# An antibody Fv against an AgmX/PglI C-terminal domain-containing protein

The target, a protein from Myxococcota, had this sequence: MRTLALSALLLALPLGASAQATEIQETLRQAHPAIRACVERSVAAGEQPADRVDVMTRIEPSGRVSEARVSRPEAHPRFARCVESAVERLRFPRQAEAVTVRFPLWTAPRH

The starting Fv had these VH and VL sequences: VH: QVQLVETGGGLVQPGGSLRLSCEASEITFSDHFMTWVRQAPGKGLEWVSLIFPDGDPVLSDSLKGRFTVSRDNSKNTMNLEMNSLRAGDTAVYYCARVQAGFNFYIDVWGQGTTVTVSS VL: AIQLTQSPSSLSASVGDRVTITCQATHDIFKGLNWYQQKPGKAPKLLIYDASNLHTGVPSRFSGSGFGTTFTFTISSLQPEDIATYFCHQSYSISWIFGPGTKVEIK

Co-folded model of the target and the binder:
Amino acid sequence: MRTLALSALLLALPLGASAQATEIQETLRQAHPAIRACVERSVAAGEQPADRVDVMTRIEPSGRVSEARVSRPEAHPRFARCVESAVERLRFPRQAEAVTVRFPLWTAPRH
Amino acid sequence: QVQLVETGGGLVQPGGSLRLSCEASEITFSDHFMTWVRQAPGKGLEWVSLIFPDGDPVLSDSLKGRFTVSRDNSKNTMNLEMNSLRAGDTAVYYCARVQAGFNFYIDVWGQGTTVTVSS
Amino acid sequence: AIQLTQSPSSLSASVGDRVTITCQATHDIFKGLNWYQQKPGKAPKLLIYDASNLHTGVPSRFSGSGFGTTFTFTISSLQPEDIATYFCHQSYSISWIFGPGTKVEIK
């Protein structure tokens, strides 16, 4: 399995990306190795996560995650819980208000 | 300063069982992946297991079915249960803390506990 | 499964020499390669993570580089306290594996 590519619609700003969006994306990268481990665990358990899933993350003003959800969790319940737990442990920079980010997660190599 | 202390090593007969314990001092233990790594006398390092912050375990393929890893976050401990021990399991066993950059890496090692399997 | 090799298996050098160790992986592991130092009778100690990042408190004479399958570890000026065995470690994917080690001695 190759590196998972993480991107979020709210963070996909070309020139002029805000410092907030950059900091959120940097924090999300910290979950990369844990998410790769989730894919490997899911496959070892006999699941086949879709090539792409969506992850919704609610970030409170404190920077803590209050909710993380992976799309279609019934199709890959171990994978979904694993990824949600990894994202829930992240500590984002302080936000002026609660922020919801949604990003695709690719479980197979992309080029 | 983060310290990890392993206990429970000793002399055991082939086929026997042993339980190793790792206690972490004054860290946020529950935030970290943890790992066991062993080193046979005069040999290199061999990965044994990884355990998720929430307790989901992963064992190396050659040790599945004989070894089990667990953790108790309320006590800042990780355990390795070793069954059906063989001479080839003789080693110093290290517990270690895992950090995440772009990839995992081990940033804190315990001093190790010695397991000797001999008839 | 991913395998690692290291070269050389051992070396002897003088204080002040530049020392280079190579680690080869059988599969693309991107930057998922770490380096550890183990002094005789001691536990391993992290030096470099993600191929090239120097761990906090590690002297700047240590460095690493590489991407993909070939990785290099360098001590720019060998010191007496650098006598140790050095291990590479792939952590890109499970199962993790360590290289066989390179023993570094002072002449």
């Amino acid at each position: 399995m190759r590196t998972l590519a993480l991107s979020a619609l709210l963070l996909a700003l070309p020139l002029g990306a805000s410092a907030q969006a950059t900091e959120i994306q940097e924090t999300l990268r910290q979950a990369h190795p844990a998410i790769r481990a989730c894919v490997e665990r899911s496959v070892a358990a006999g699941e086949q996560p879709a090539d792409r899933v969506d992850v919704m993350t609610r970030i409170e003003p404190s920077g803590r995650v209050s909710e993380a959800r992976v799309s279609r969790p019934e199709a890959h319940p171990r994978f979904a819980r694993c990824v949600e737990s990894a994202v829930e442990r992240l500590r984002f920079p302080r936000q002026a208000e609660a922020v919801t980010v949604r990003f695709p997660l690719w479980t197979a190599p992309r080029h | 300063q983060v310290q990890l202390v392993e206990t429970g090593g000793g002399l055991v007969q082939p086929g026997g069982s042993l339980r190793l314990s790792c206690e972490a001092s004054e860290i946020t233990f529950s935030d970290h992946f943890m790992t066991w790594v062993r080193q046979a006398p005069g040999k290199g390092l061999e990965w044994v297991s990884l355990i998720f912050p929430d307790g989901d375990p992963v064992l190396s393929d050659s040790l599945k079915g004989r070894f089990t890893v667990s953790r108790d976050n309320s006590k800042n401990t990780m355990n390795l249960e070793m069954n059906s021990l063989r001479a080839g399991d003789t080693a110093v066993y290290y517990c270690a803390r895992v950090q995440a950059g772009f990839n995992f890496y081990i940033d804190v090692w315990g001093q190790g506990t010695t397991v000797t399997v001999s008839s | 499964a991913i395998q690692l090799t290291q070269s050389p298996s051992s070396l002897s050098a003088s204080v002040g020499d530049r020392v280079t160790i190579t680690c080869q992986a059988t599969h693309d592991i991107f930057k998922g390669l770490n380096w550890y130092q183990q002094k005789p009778g001691k536990a391993p100690k992290l030096l470099i993570y993600d191929a090239s990042n120097l761990h906090t408190g590690v002297p700047s004479r240590f460095s690493g580089s590489g991407f993909g399958t070939t990785f290099t570890f360098t001590i720019s000026s060998l010191q007496p306290e650098d006598i140790a065995t050095y291990f590479c470690h792939q952590s890109y994917s499970i199962s993790w594996i360590f290289g066989p080690g390179t023993k570094v001695e002072i002449k």

The site was helical, spanning target Arg29 to Arg41 and Arg78 to Arg89, with long arginine side chains set among alanines, cysteines and a proline. Antibody residues are marked VH or VL and numbered sequentially along each chain; unmarked residues are the target's. Each mutant was compared with the parent sequence, the best design up to that point. All structures and outcomes came from a predictive model, and real binding may differ.

## 1. VH Phe52 to tyrosine

With tyrosine in place of VH Phe52, predicted affinity fell sharply. In CDR-H2, the phenylalanine had rested against Ala37, Arg41 and Cys82, whereas the mutant could not be placed reliably on the target. The added hydroxyl may have lacked room or a polar partner in this largely nonpolar patch.

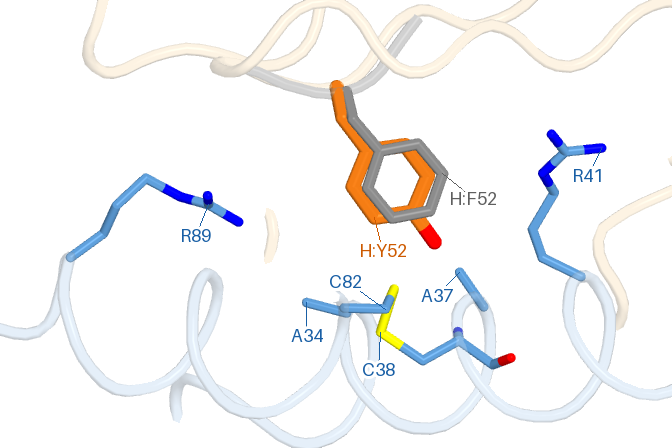
Tyrosine (orange) in place of VH Phe52 (gray), overlaid on the parent pose, with target residues in blue, including Ala37, Arg41 and Cys82. The close-ups each come from a single predicted structure, whose polar contacts are dashed; the discussion ignores those that don't recur across predictions.

## 2. VL Phe30 to valine

Valine in place of VL Phe30 left predicted binding about the same. Neither side chain at this CDR-L1 position kept a consistent contact with the target, and phenylalanine stayed.

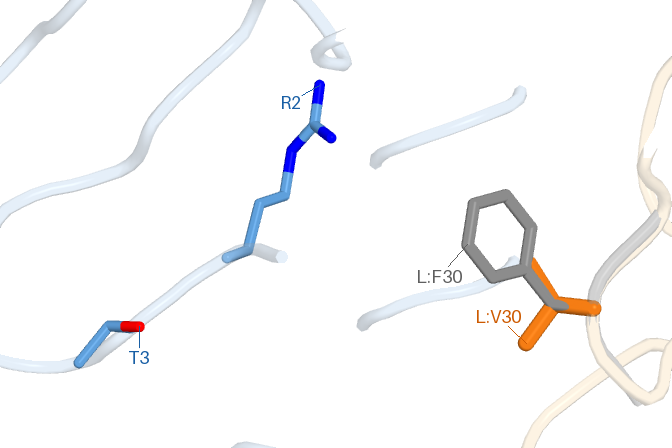
Valine in place of VL Phe30, with Arg2 and Thr3.

## 3. VH Phe33 to tyrosine

Tyrosine in place of VH Phe33 made the Fv far less likely to bind, by the model. The CDR-H1 ring had covered Ala34, but the mutant had no dependable binding geometry. An alanine methyl offers a hydroxyl no hydrogen bond, so crowding or burial of that group was a plausible cause.

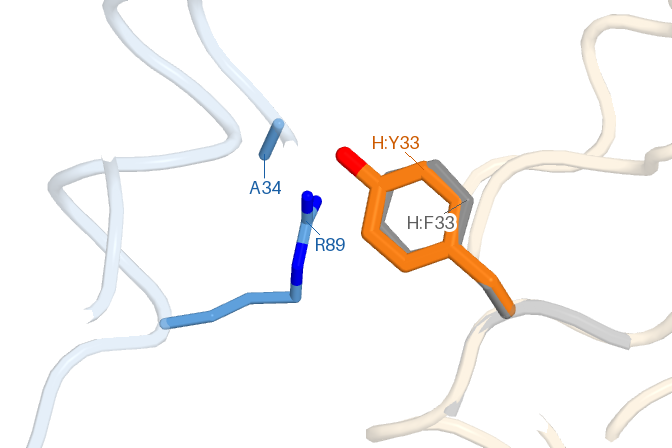
Tyrosine in place of VH Phe33, overlaid on the parent pose, with Ala34 and Arg89.

## 4. VH Phe102 to tyrosine

Predicted affinity rose with tyrosine in place of VH Phe102. This CDR-H3 residue kept its backbone hydrogen bond to Arg36 and now also lay against Arg29. Arginine can pack along an aromatic face, and its polar surroundings probably accommodated the hydroxyl. The mutant became the parent sequence.

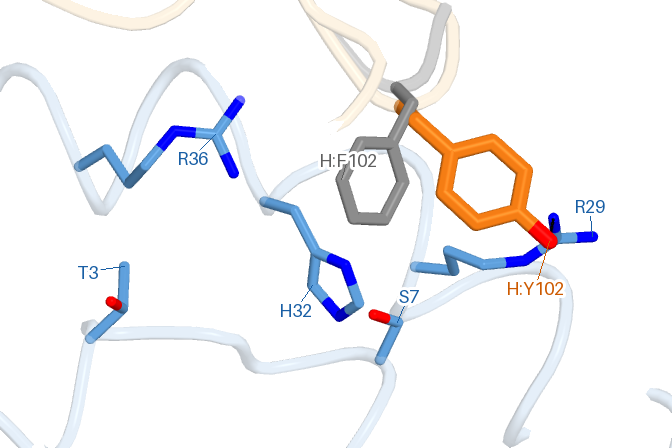
Tyrosine in place of VH Phe102, with target residues including Arg29, His32 and Arg36.

## 5. VH Pro53 to valine

Valine in place of VH Pro53 gave weaker predicted binding. The CDR-H2 proline had packed against Arg89, and valine reached both Arg89 and Ser85. The wider contact did not explain the decline, and proline was retained.

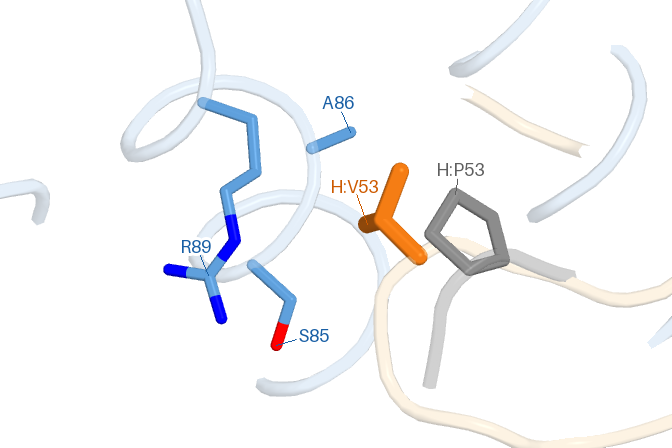
Valine in place of VH Pro53, with Ser85, Ala86 and Arg89.

## 6. VH Asn103 to tyrosine

With tyrosine in place of VH Asn103, the Fv was less likely to bind, by the model. The CDR-H3 asparagine had hydrogen-bonded to Arg36, whereas tyrosine only leaned against it. The backbone hydrogen bond between VL Tyr92 and Arg36 also disappeared, suggesting that the bulky ring disturbed a polar network shared by both chains. Asparagine stayed.

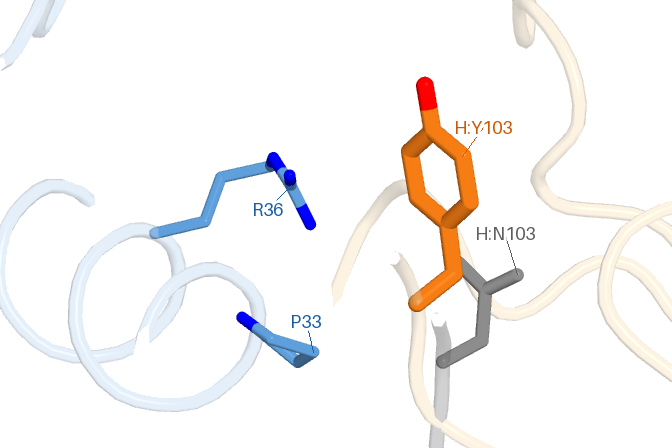
Tyrosine in place of VH Asn103, with Pro33 and Arg36.

## 7. VH Phe29 to leucine

Predicted binding was stronger with leucine in place of VH Phe29, although neither residue made lasting contact with the target. Elsewhere, VH Phe52 gained contact with Cys38 and VH Phe104 with Ala37, while VH Asp56 exchanged its salt bridge to Arg41 for a backbone hydrogen bond. Position 29 commonly supports CDR-H1 from beneath, so the smaller side chain may have let the loops settle differently. Leucine joined VH Tyr102 in the parent sequence.

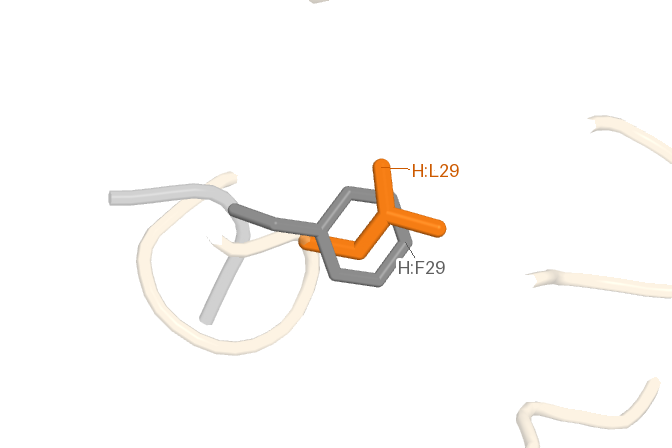
Leucine in place of VH Phe29, with the parent overlaid on the mutant pose and no target residue near enough to show.

## 8. VL Tyr92 to tryptophan

Tryptophan in place of VL Tyr92 made little difference to predicted affinity. It preserved this CDR-L3 position's packing and backbone hydrogen bond with Arg36, but not the tyrosine's contact with Met1. Either aromatic ring apparently served, and tyrosine was kept.

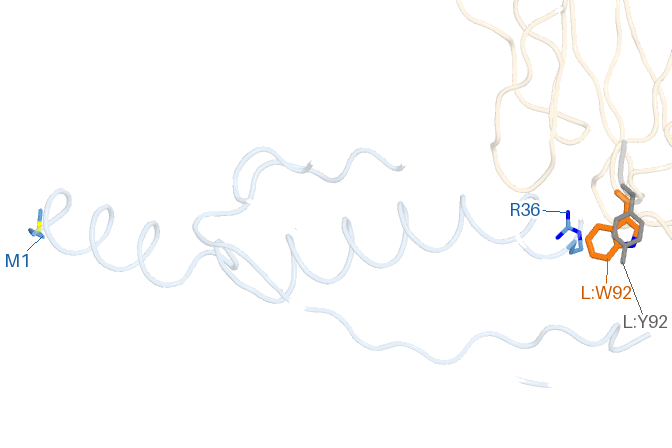
Tryptophan in place of VL Tyr92, with Met1 and Arg36.

## 9. VH Gly101 to arginine

Arginine in place of VH Gly101 left the modelled likelihood of binding essentially unchanged. The CDR-H3 glycine had grazed Gln30 and Pro33, and arginine merely brushed Arg29 and Gln30. The long side chain found no firm partner and was not adopted.

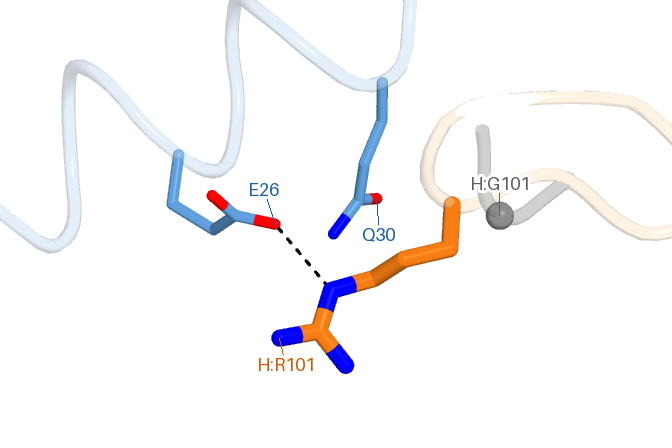
Arginine in place of VH Gly101, with Glu26 and Gln30.

## 10. VH Pro53 to valine

Valine in place of VH Pro53, now in a parent carrying VH Leu29, raised predicted affinity. As in mutant 5, it added Ser85 to the proline's contact with Arg89, so these contacts could not explain the opposite outcomes. The two parents differed only at VH position 29, suggesting that the leucine altered how well valine fitted. The mutation entered the parent sequence.

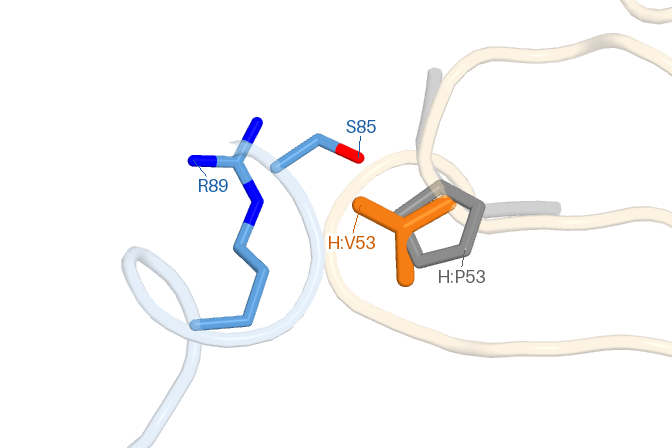
Valine in place of VH Pro53, with Ser85 and Arg89.

## 11. VH Gln99 to arginine

Predicted affinity held level with arginine in place of VH Gln99. Despite lying in CDR-H3, neither residue engaged the target consistently, and glutamine remained.

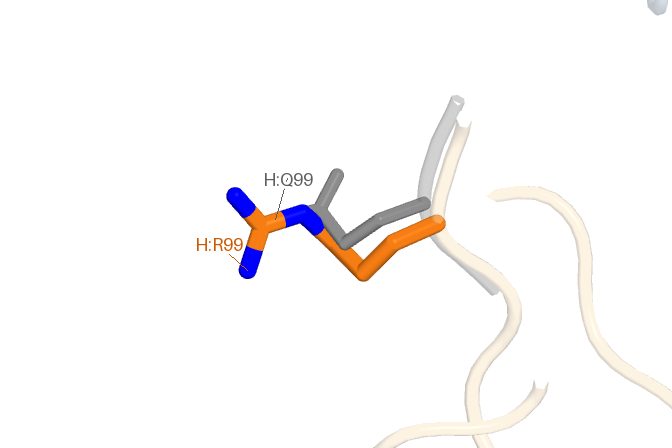
Arginine in place of VH Gln99, with no target residue near enough to show.

## 12. VL His55 to glutamine

With glutamine in place of VL His55, predicted binding hardly moved. This CDR-L2 position lay away from the interface with either polar side chain, and histidine was kept.

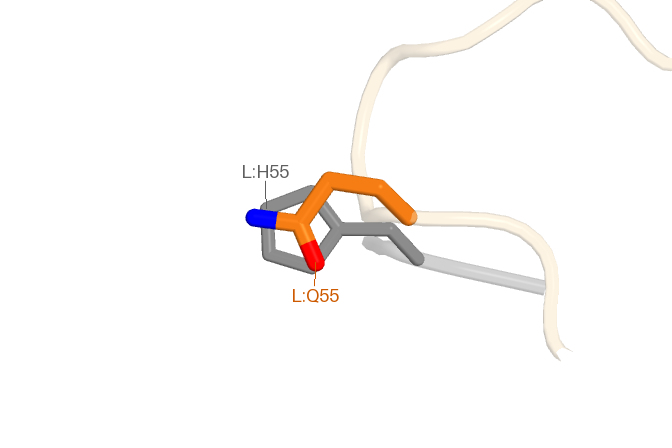
Glutamine in place of VL His55, with no target residue in range.

## 13. VL Asn53 to arginine

Arginine in place of VL Asn53 left the Fv about as likely to bind, by the model. Even this longer, charged side chain formed no stable contact from CDR-L2, and the parent sequence stood.

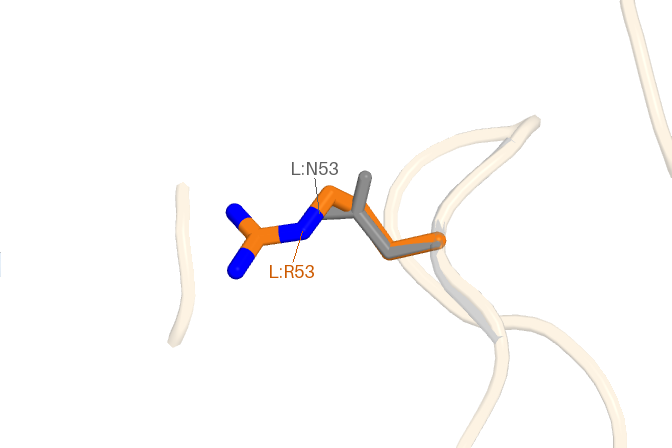
Arginine in place of VL Asn53, with the parent overlaid on the mutant pose and no target residue in range.

## 14. VH Val58 to tryptophan

Tryptophan in place of VH Val58 made predicted binding much weaker. The CDR-H2 valine had fitted against Arg41, but the mutant's position on the target was uncertain. The indole was probably too large for this spot, and valine stayed.

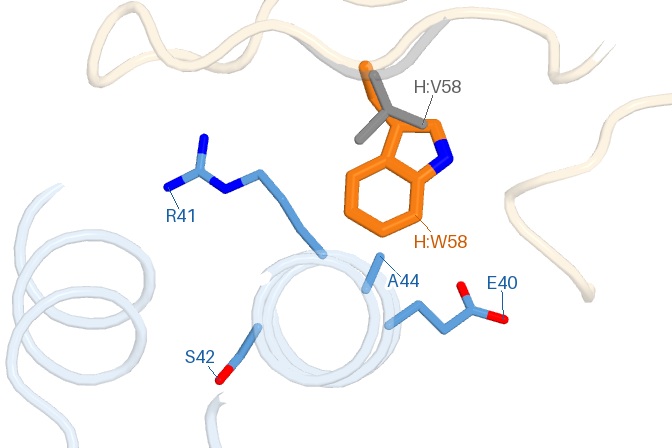
Tryptophan in place of VH Val58, overlaid on the parent pose, with Glu40, Arg41, Ser42 and Ala44.

## 15. VL Tyr92 to lysine

Predicted affinity fell steeply with lysine in place of VL Tyr92. Tyrosine had supplied packing and a backbone hydrogen bond to Arg36, while the mutant yielded no trustworthy complex. Since tryptophan had been tolerated, the likely causes were loss of the aromatic face, a positive charge beside the arginine, or both. Lysine was discarded.

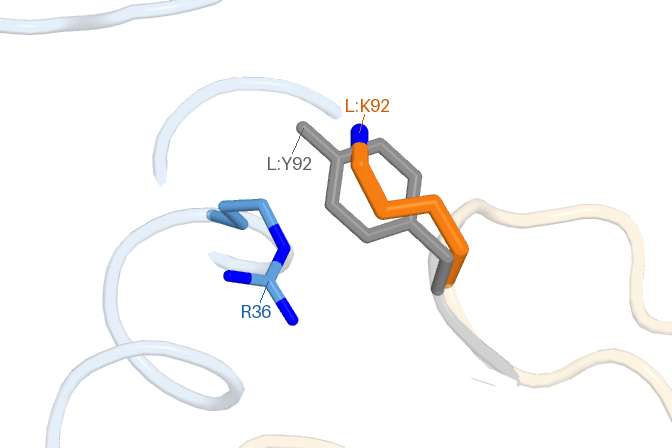
Lysine in place of VL Tyr92, overlaid on the parent pose, with Arg36.

## What the target wanted from a binder

The best design was mutant 10, carrying VH Leu29, Val53 and Tyr102: VH: QVQLVETGGGLVQPGGSLRLSCEASEITLSDHFMTWVRQAPGKGLEWVSLIFVDGDPVLSDSLKGRFTVSRDNSKNTMNLEMNSLRAGDTAVYYCARVQAGYNFYIDVWGQGTTVTVSS VL: AIQLTQSPSSLSASVGDRVTITCQATHDIFKGLNWYQQKPGKAPKLLIYDASNLHTGVPSRFSGSGFGTTFTFTISSLQPEDIATYFCHQSYSISWIFGPGTKVEIK

Its predicted binding was much stronger than that of the starting Fv, although the interface was modelled with only moderate confidence.

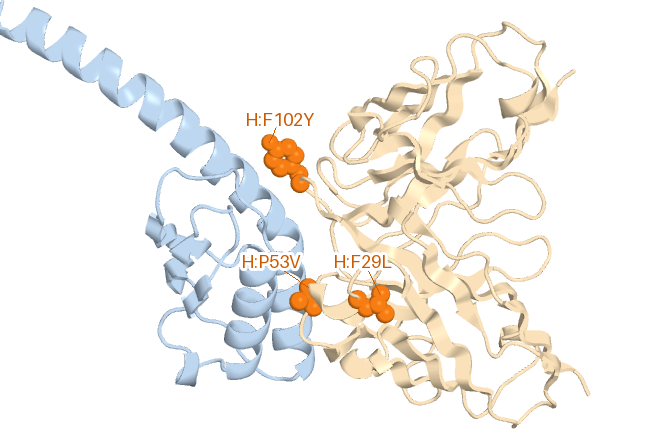
The final complex, with the target in pale blue, the Fv in pale orange and the mutated side chains as orange spheres.

The predictions favored nonpolar rings over the target's small residues: VH Phe33 on Ala34 and Ala86, VH Phe52 on Ala37, Cys38 and Cys82, and VH Phe104 on Pro33, Ala34 and Ala37. VL Ile94 also covered Ala37 and made a backbone hydrogen bond with Glu40.

Around the arginines, they favored tyrosine at VH 102 against Arg29, and a small polar residue at VH 103 with an aromatic at VL 92 to hold Arg36. Compact VH Val58 suited Arg41, while VH Val53 against Ser85 and Arg89 was preferred only alongside VH Leu29. Salt bridges joined VH Asp31 to Arg89 and VH Asp54 to Arg41, though no mutation tested their value.

The changes to avoid, by the model, were a hydroxyl on VH Phe33 or Phe52, a large ring at VH 58 or 103, and lysine at VL 92.